# Nanobody design against UPF0473 protein B5E75_05090

The starting design is a 123-residue nanobody that sits across a helix, a strand and nearby loops of UPF0473 protein B5E75_05090, from Bacillota. All structures and binding changes here come from a computational model that predicts and scores interfaces, not from measurement.

Target sequence: MDVNKIKVIDDDGNELEFDVLFTFDSEDTGKKYVLYYDADDEDAQVYSSIYDDEGNLYPIETPDEWDMIEEVFNSFMAEDEE

Starting design: QLQLVESGGGLVQAGGSLRLSCTASGFARIMGWFRQGPGKEREFVASIRSSDGSTYYADSVKGRFTISRDNAKNTLYLQMNSLKSEDTAVYYCAATNPLNYPYYDRESFYDYWGKGTRVTVSS

Here is the predicted structure of the unmutated complex.
Amino acid sequence: MDVNKIKVIDDDGNELEFDVLFTFDSEDTGKKYVLYYDADDEDAQVYSSIYDDEGNLYPIETPDEWDMIEEVFNSFMAEDEE
Amino acid sequence: QLQLVESGGGLVQAGGSLRLSCTASGFARIMGWFRQGPGKEREFVASIRSSDGSTYYADSVKGRFTISRDNAKNTLYLQMNSLKSEDTAVYYCAATNPLNYPYYDRESFYDYWGKGTRVTVSS
């Protein structure tokens, strides 16, 4: 798999390709997270999923995980403001 | 995959009230209601953000409709008061999980959709 891109299946069964923004590991959850976006969308939304070593994606199911990911995302975006 | 199922639609007299429900199969950071009237495009009604409970409403429903959610049941509600004939529509539950979400009122912003529940307001 190209580590800069991932594939996601939408509700209609279409395969979409997204650019990876970054990944991180959490010792608290023991899971690996990927953040990604559609580079072709000028109003791109940033999404996140859990991923495994085989490149499979899994949904994030809890509010606490989402709060953690949002905090990491905001820190990443602040670093880019120089 | 998140599944959304609406209920609570029906026939109601103008000036009356109706409460819609939407049960989700899992957590969503943003949930909202859209509606499509006869011969019209689907339009935004209301949305709610789970992290801080912020709500947003279309001008046409402000003061009459209230969006809320029960996180324990993964259920979204729309309380509709002072109903008018122009509120007649199929109402759709919608949800999305992005980290940045600049456009609460665009249907393209929402990734998951229910089948809809019909509301008819008779005069």

Numbering is sequential along each chain and follows no antibody scheme. Binder Leu99 nestles among target Leu35, Val46, Trp66, Ile69, Glu70 and Phe73, while its neighbour Asn100 hydrogen-bonds to the target backbone. Binder Arg29 and Arg106 form salt bridges with target Glu70 and Asp43, respectively.

All mutations are in the binder. Each variant is built on and compared with the reference, the best design so far, and its mutations carry forward only if it becomes the new reference.

## 1. Glu107 to Pro

Glu107 has no stable contact with the target. Replacing it with proline is predicted to be neutral. Proline makes no lasting contact either, which probably explains the tolerance.

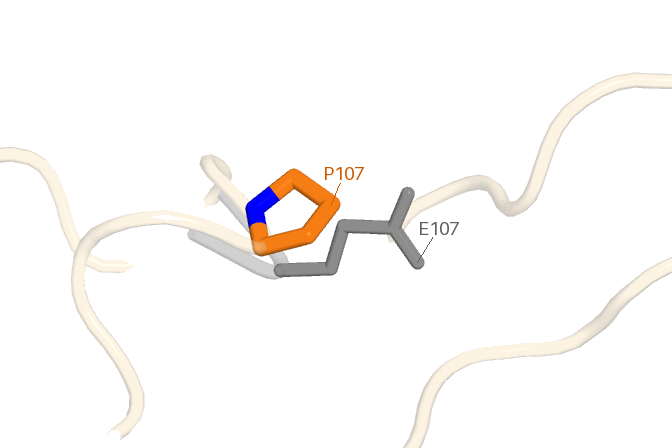
Glu107 to Pro, with the old side chain gray and the new one orange; target residues, blue in close-ups, are too distant to appear. These views use one predicted model apiece and draw its polar contacts as dashes; the text counts only contacts that most of the models share.

## 2. Phe109 to Arg

Phe109 rests against target Gln45. Arginine is predicted to boost binding, and this variant becomes the reference. It keeps that contact and adds a salt bridge to target Asp41, so a flexible, positive side chain may suit this acidic loop better than an aromatic ring does.

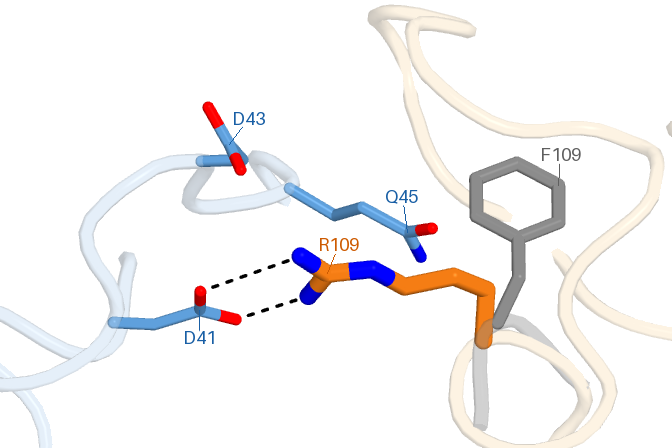
Phe109 to Arg, with target Asp41, Asp43 and Gln45.

## 3. Asp111 to Glu

In the current reference, Asp111 only grazes target Asp11 and Tyr47. The glutamate variant scores about level with it. Glu111 lies against Tyr47, suggesting there is room for a longer acid.

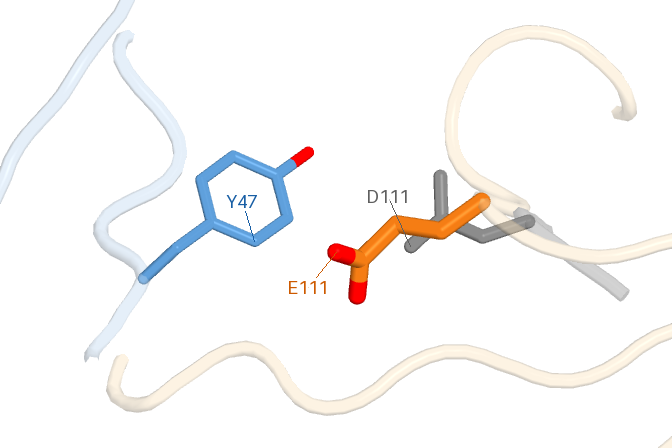
Asp111 to Glu, beside target Tyr47.

## 4. Phe27 to Met and Pro98 to Ser

Phe27 contacts target Pro63 and Trp66, while Pro98 meets target Gln45 and Tyr47. The pair outperforms the reference in silico, and both mutations carry forward.

Met27 lies along target Glu61, Thr62 and Pro63, and its backbone hydrogen-bonds to Trp66. Ser98 keeps the Gln45 contact. Binder Ser51 now reaches target Trp66 and Asp67, although binder Arg109 loses its salt bridge. A closer fit against the helix may explain the gain, but neither mutation can be credited alone.

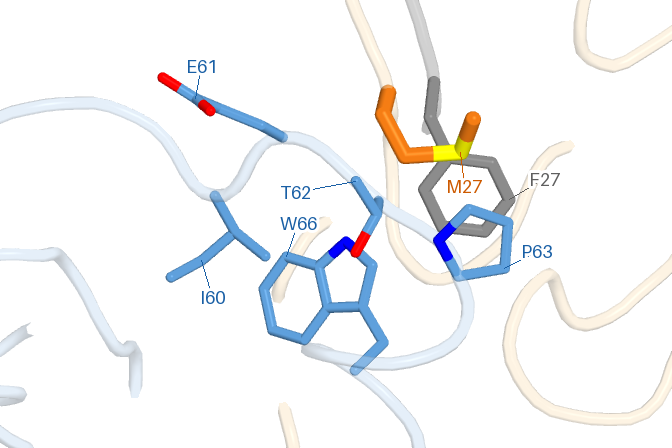
Phe27 to Met, with target Ile60 through Pro63 and Trp66.

## 5. Asn100 to Pro

Asn100 sits against target Gln45 and Val46 and hydrogen-bonds to the Val46 backbone. Proline is predicted to diminish binding sharply. It merely brushes target Phe73, and its ring, which cannot replace the hydrogen bond, may also distort the binder loop.

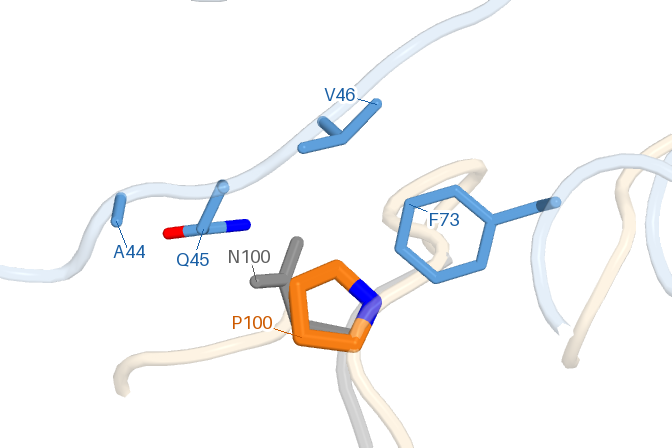
Asn100 to Pro, with target Ala44, Gln45, Val46 and Phe73.

## 6. Arg109 to Leu

Arg109 at this stage hydrogen-bonds to target Gln45. The leucine variant scores above the reference and replaces it. Leu109 makes only glancing contact with Gln45, so its contacts do not explain the gain. With the Asp41 salt bridge already gone, there was perhaps little to lose.

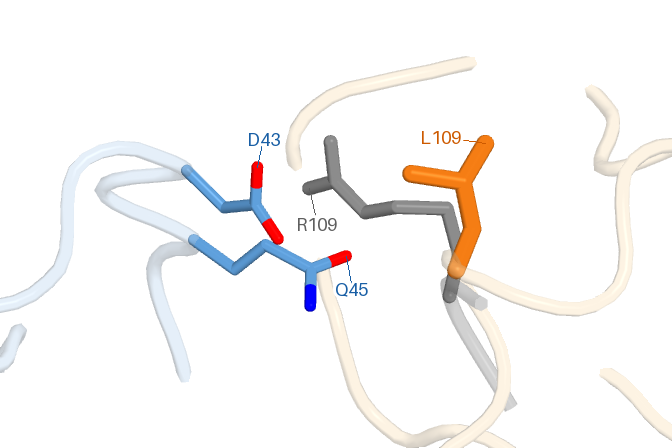
Arg109 to Leu, near target Asp43 and Gln45.

## 7. Ser51 to Gly and Ser98 to Glu

Ser51 touches target Trp66 and Asp67 and hydrogen-bonds to Glu70. Ser98 hydrogen-bonds to target Gln45 and touches Tyr47. Together, the mutations are predicted to be strongly deleterious.

Gly51 loses the hydrogen bond and only skims the helix. Glu98 keeps serine's contacts but brings bulk and negative charge to an acidic target. Either change could be responsible.

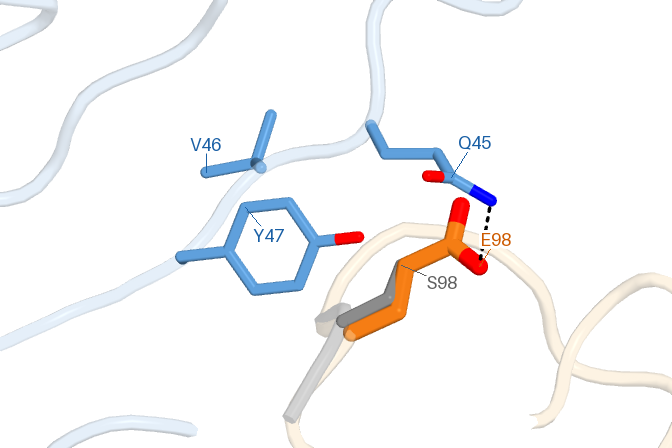
Ser98 to Glu, with target Gln45, Val46 and Tyr47.

## 8. Met27 to Phe and Arg29 to Ser

Met27 lines target Glu61 through Pro63 and bonds to Trp66, while Arg29 leans on Trp66 and pairs with Glu70. This variant scores far below the reference.

Phe27 covers much the same surface without the backbone hydrogen bond. Ser29 keeps Trp66 but loses Glu70, and binder Ser51 loses its packing against the helix. The missing salt bridge is a plausible contributor, though it is not isolated here.

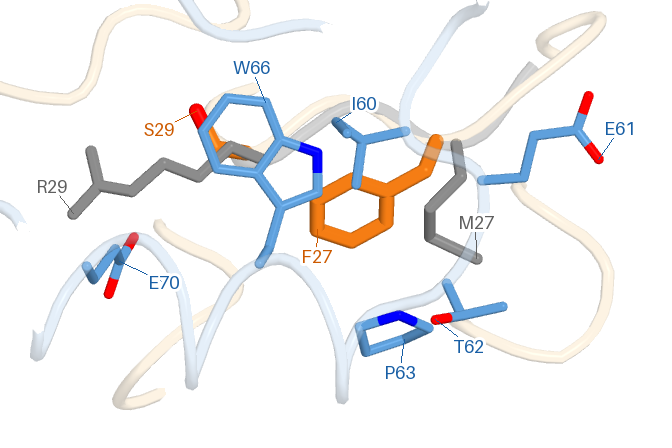
Met27 to Phe and Arg29 to Ser, with target Ile60 through Pro63, Trp66 and Glu70.

## 9. Asp111 to Gln

Asp111 now both touches and hydrogen-bonds to target Tyr47. Glutamine underperforms in silico. It retains the contact without the bond. Since glutamate was tolerated earlier, the position seems to prefer a carboxylate, a good acceptor for a tyrosine hydroxyl.

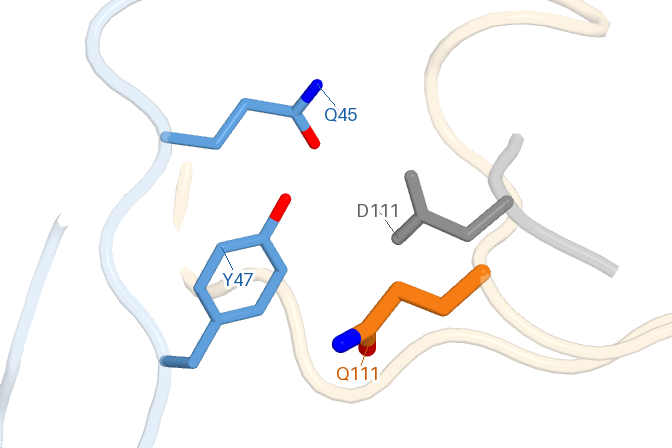
Asp111 to Gln, with target Gln45 and Tyr47.

## 10. Tyr104 to Pro

Tyr104 lightly brushes target Gln45. Proline leaves predicted binding essentially unchanged. It has no persistent target contact, suggesting that the tyrosine ring contributes little to the interface.

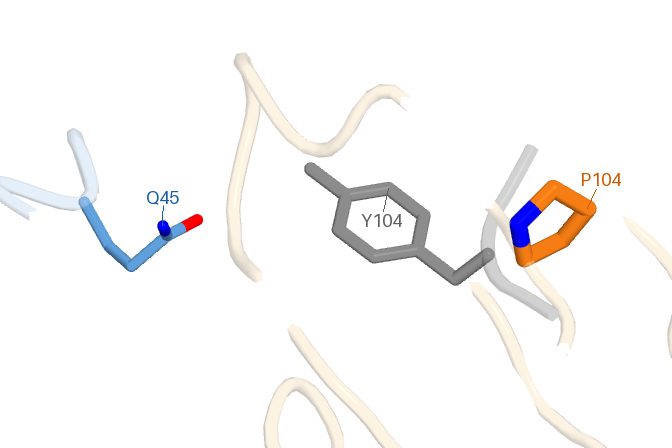
Tyr104 to Pro, near target Gln45.

## 11. Ser51 to Met

Ser51 sits against target Trp66 and Asp67, hydrogen-bonded to Glu70. Methionine is predicted to diminish binding greatly. It keeps the packing but loses the bond, and binder Met27 loses its own bond to target Trp66. A small hydroxyl side chain appears to fit best here, which is also consistent with the glycine in variant 7.

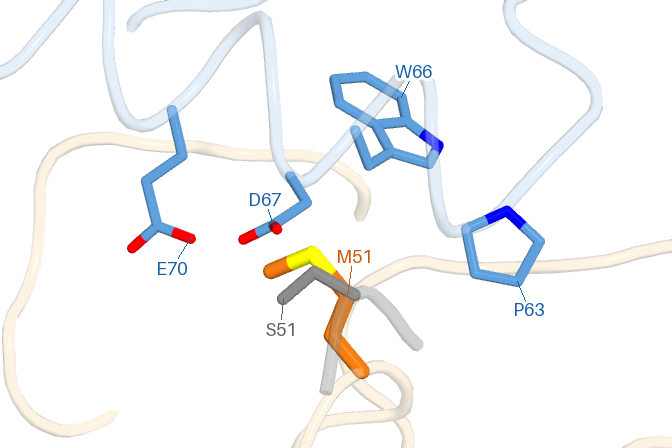
Ser51 to Met, with target Pro63, Trp66, Asp67 and Glu70.

## 12. Met27 to Val and Leu99 to His

Met27 runs along target Glu61 through Pro63, and Leu99 fills the largely hydrophobic pocket between the target's helix and strands. The double mutant falls far short of the reference in silico.

Val27 loses target Thr62. His99 keeps the backbone pairing with target Val46 and adds a hydrogen bond to Ser48, but gives up Leu35, Trp66, Ile69 and Glu70. A polar ring in this pocket is the likelier cause, although valine may contribute.

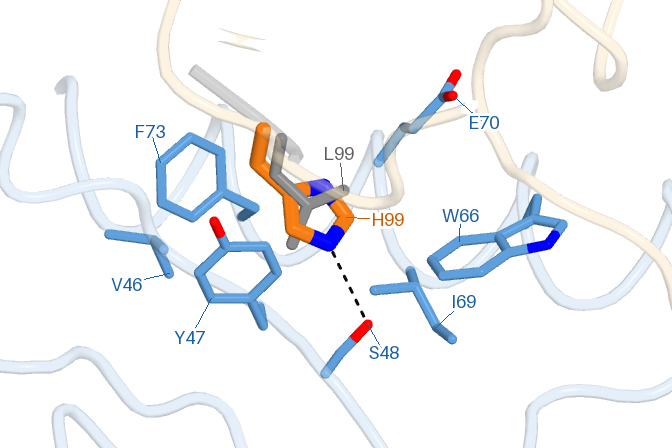
Leu99 to His, with target Val46, Tyr47, Ser48, Trp66, Ile69, Glu70 and Phe73.

## 13. Arg29 to Met

Arg29 lies on target Trp66 and forms a salt bridge with Glu70. The mutation is predicted to be deleterious. Methionine preserves only the Trp66 contact. Binder Arg49 pairs with target Glu70 instead, apparently without making up for the lost charge at position 29.

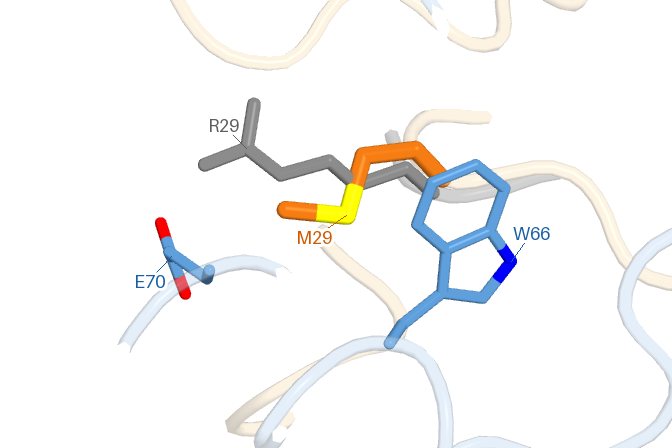
Arg29 to Met, with target Trp66 and Glu70.

## 14. Ser98 to Gly

Ser98 contacts target Tyr47 and hydrogen-bonds to Gln45. Glycine is predicted to be neutral. Its own contacts are faint, but binder Tyr104 and the Leu109 backbone gain hydrogen bonds to target Gln45, which may compensate.

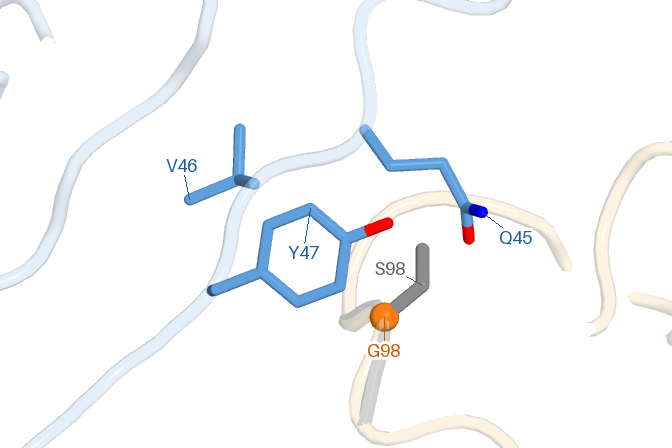
Ser98 to Gly, with target Gln45, Val46 and Tyr47.

## 15. Pro102 to Leu

Pro102 makes no sustained target contact. Leucine is predicted to be beneficial, and the variant becomes the reference. Leu102 also stays off the target, but binder Asn100 gains packing with target Val46 and Phe73, and binder Tyr101 bonds to the backbone of target Asp43. Removing proline's constraint may let the loop settle more closely.

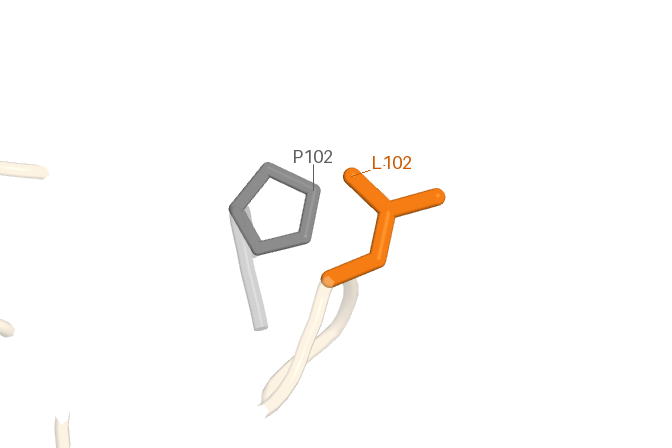
Pro102 to Leu, with no target residue near enough to draw.

## 16. Ser98 to His

Ser98 touches and hydrogen-bonds to target Gln45. Histidine scores far below the reference. It keeps those interactions and reaches target Tyr47, but binder Leu99, Asn100 and Tyr101 all lose contacts. Bulk here probably displaces the loop, in keeping with the tolerated glycine and the poor glutamate-containing variant.

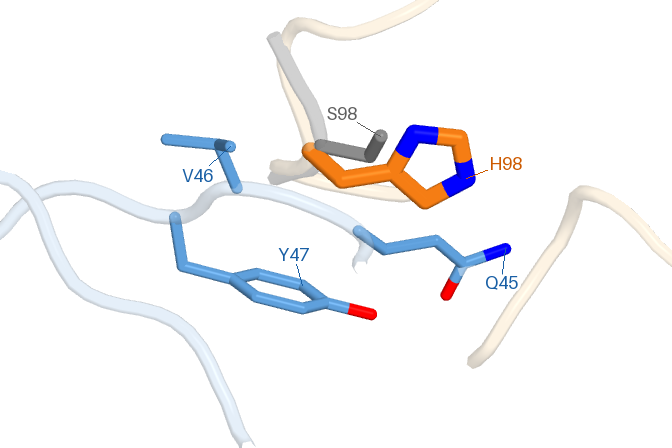
Ser98 to His, with target Gln45, Val46 and Tyr47.

## 17. Arg29 to Leu and Leu109 to Tyr

Arg29 engages target Trp66 and Glu70, while Leu109 now rests on target Asp43 and Gln45. The combination underperforms in silico.

Leu29 keeps the packing but cannot form the salt bridge. Tyr109 touches only Gln45, and binder Tyr101 and Arg106 let go of target Asp43. Losses at either site could account for the result.

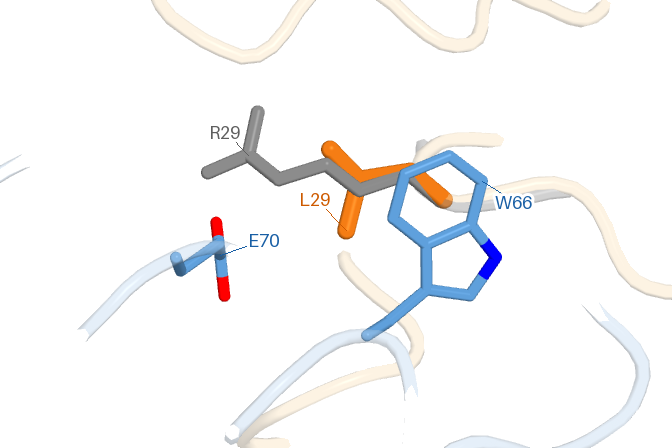
Arg29 to Leu, with target Trp66 and Glu70.

## 18. Ser50 to Ala

Ser50 is in marginal contact with target Pro63 and Trp66. Alanine scores on a par with the reference. It grazes the same residues, so this hydroxyl appears dispensable.

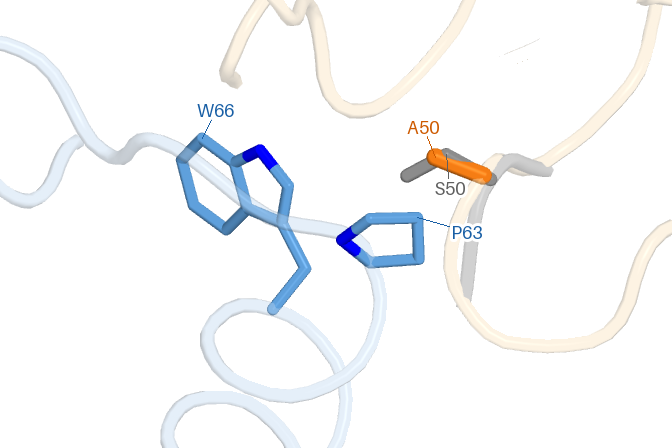
Ser50 to Ala, near target Pro63 and Trp66.

## 19. Asn100 to Pro

In this reference, Asn100 hydrogen-bonds to the backbone of target Ala44 and Val46 and contacts Gln45 and Phe73. Proline is again predicted to be strongly deleterious. This time its packing survives while the hydrogen bonds vanish, pointing to those bonds or to loop geometry as the cause.

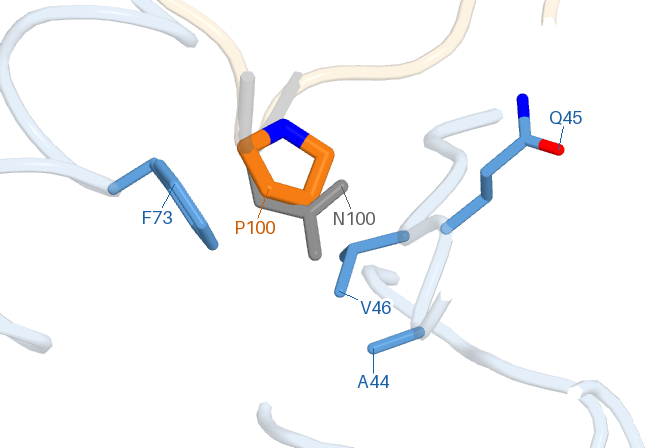
Asn100 to Pro, with target Ala44, Gln45, Val46 and Phe73.

## The final design and what the target favors

The best design is variant 15, which carries Phe27 to Met, Pro98 to Ser, Pro102 to Leu and Phe109 to Leu. It scores far above the start, and its interface is predicted with confidence.

Final design: QLQLVESGGGLVQAGGSLRLSCTASGMARIMGWFRQGPGKEREFVASIRSSDGSTYYADSVKGRFTISRDNAKNTLYLQMNSLKSEDTAVYYCAATNSLNYLYYDRESLYDYWGKGTRVTVSS

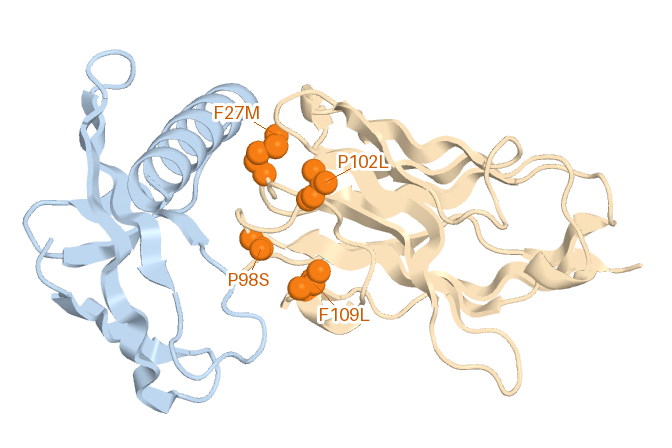
The final complex, with the target pale blue, the binder pale orange and side chains that differ from the start as orange spheres.

The predictions favor a hydrophobic anchor surrounded by well-placed polar groups. Binder Leu99 fills the pocket lined by target Leu35, Val46, Trp66, Ile69 and Phe73, and binder Asn100 bonds to the adjoining target backbone. Along the helix, target Trp66 and Glu70 are best served by arginine at binder position 29 and serine at 51, with binder Met27 covering the preceding loop. An acid at binder position 111 suits target Tyr47.

Elsewhere in the binder, the predictions favor a small residue at 98 and leucine at 102 and 109, while positions 50, 104 and 107 tolerate the mutations tried. They argue against proline at 100, bulk at 51 or 98, loss of charge at 29 or 111 and, less certainly, a polar residue at 99.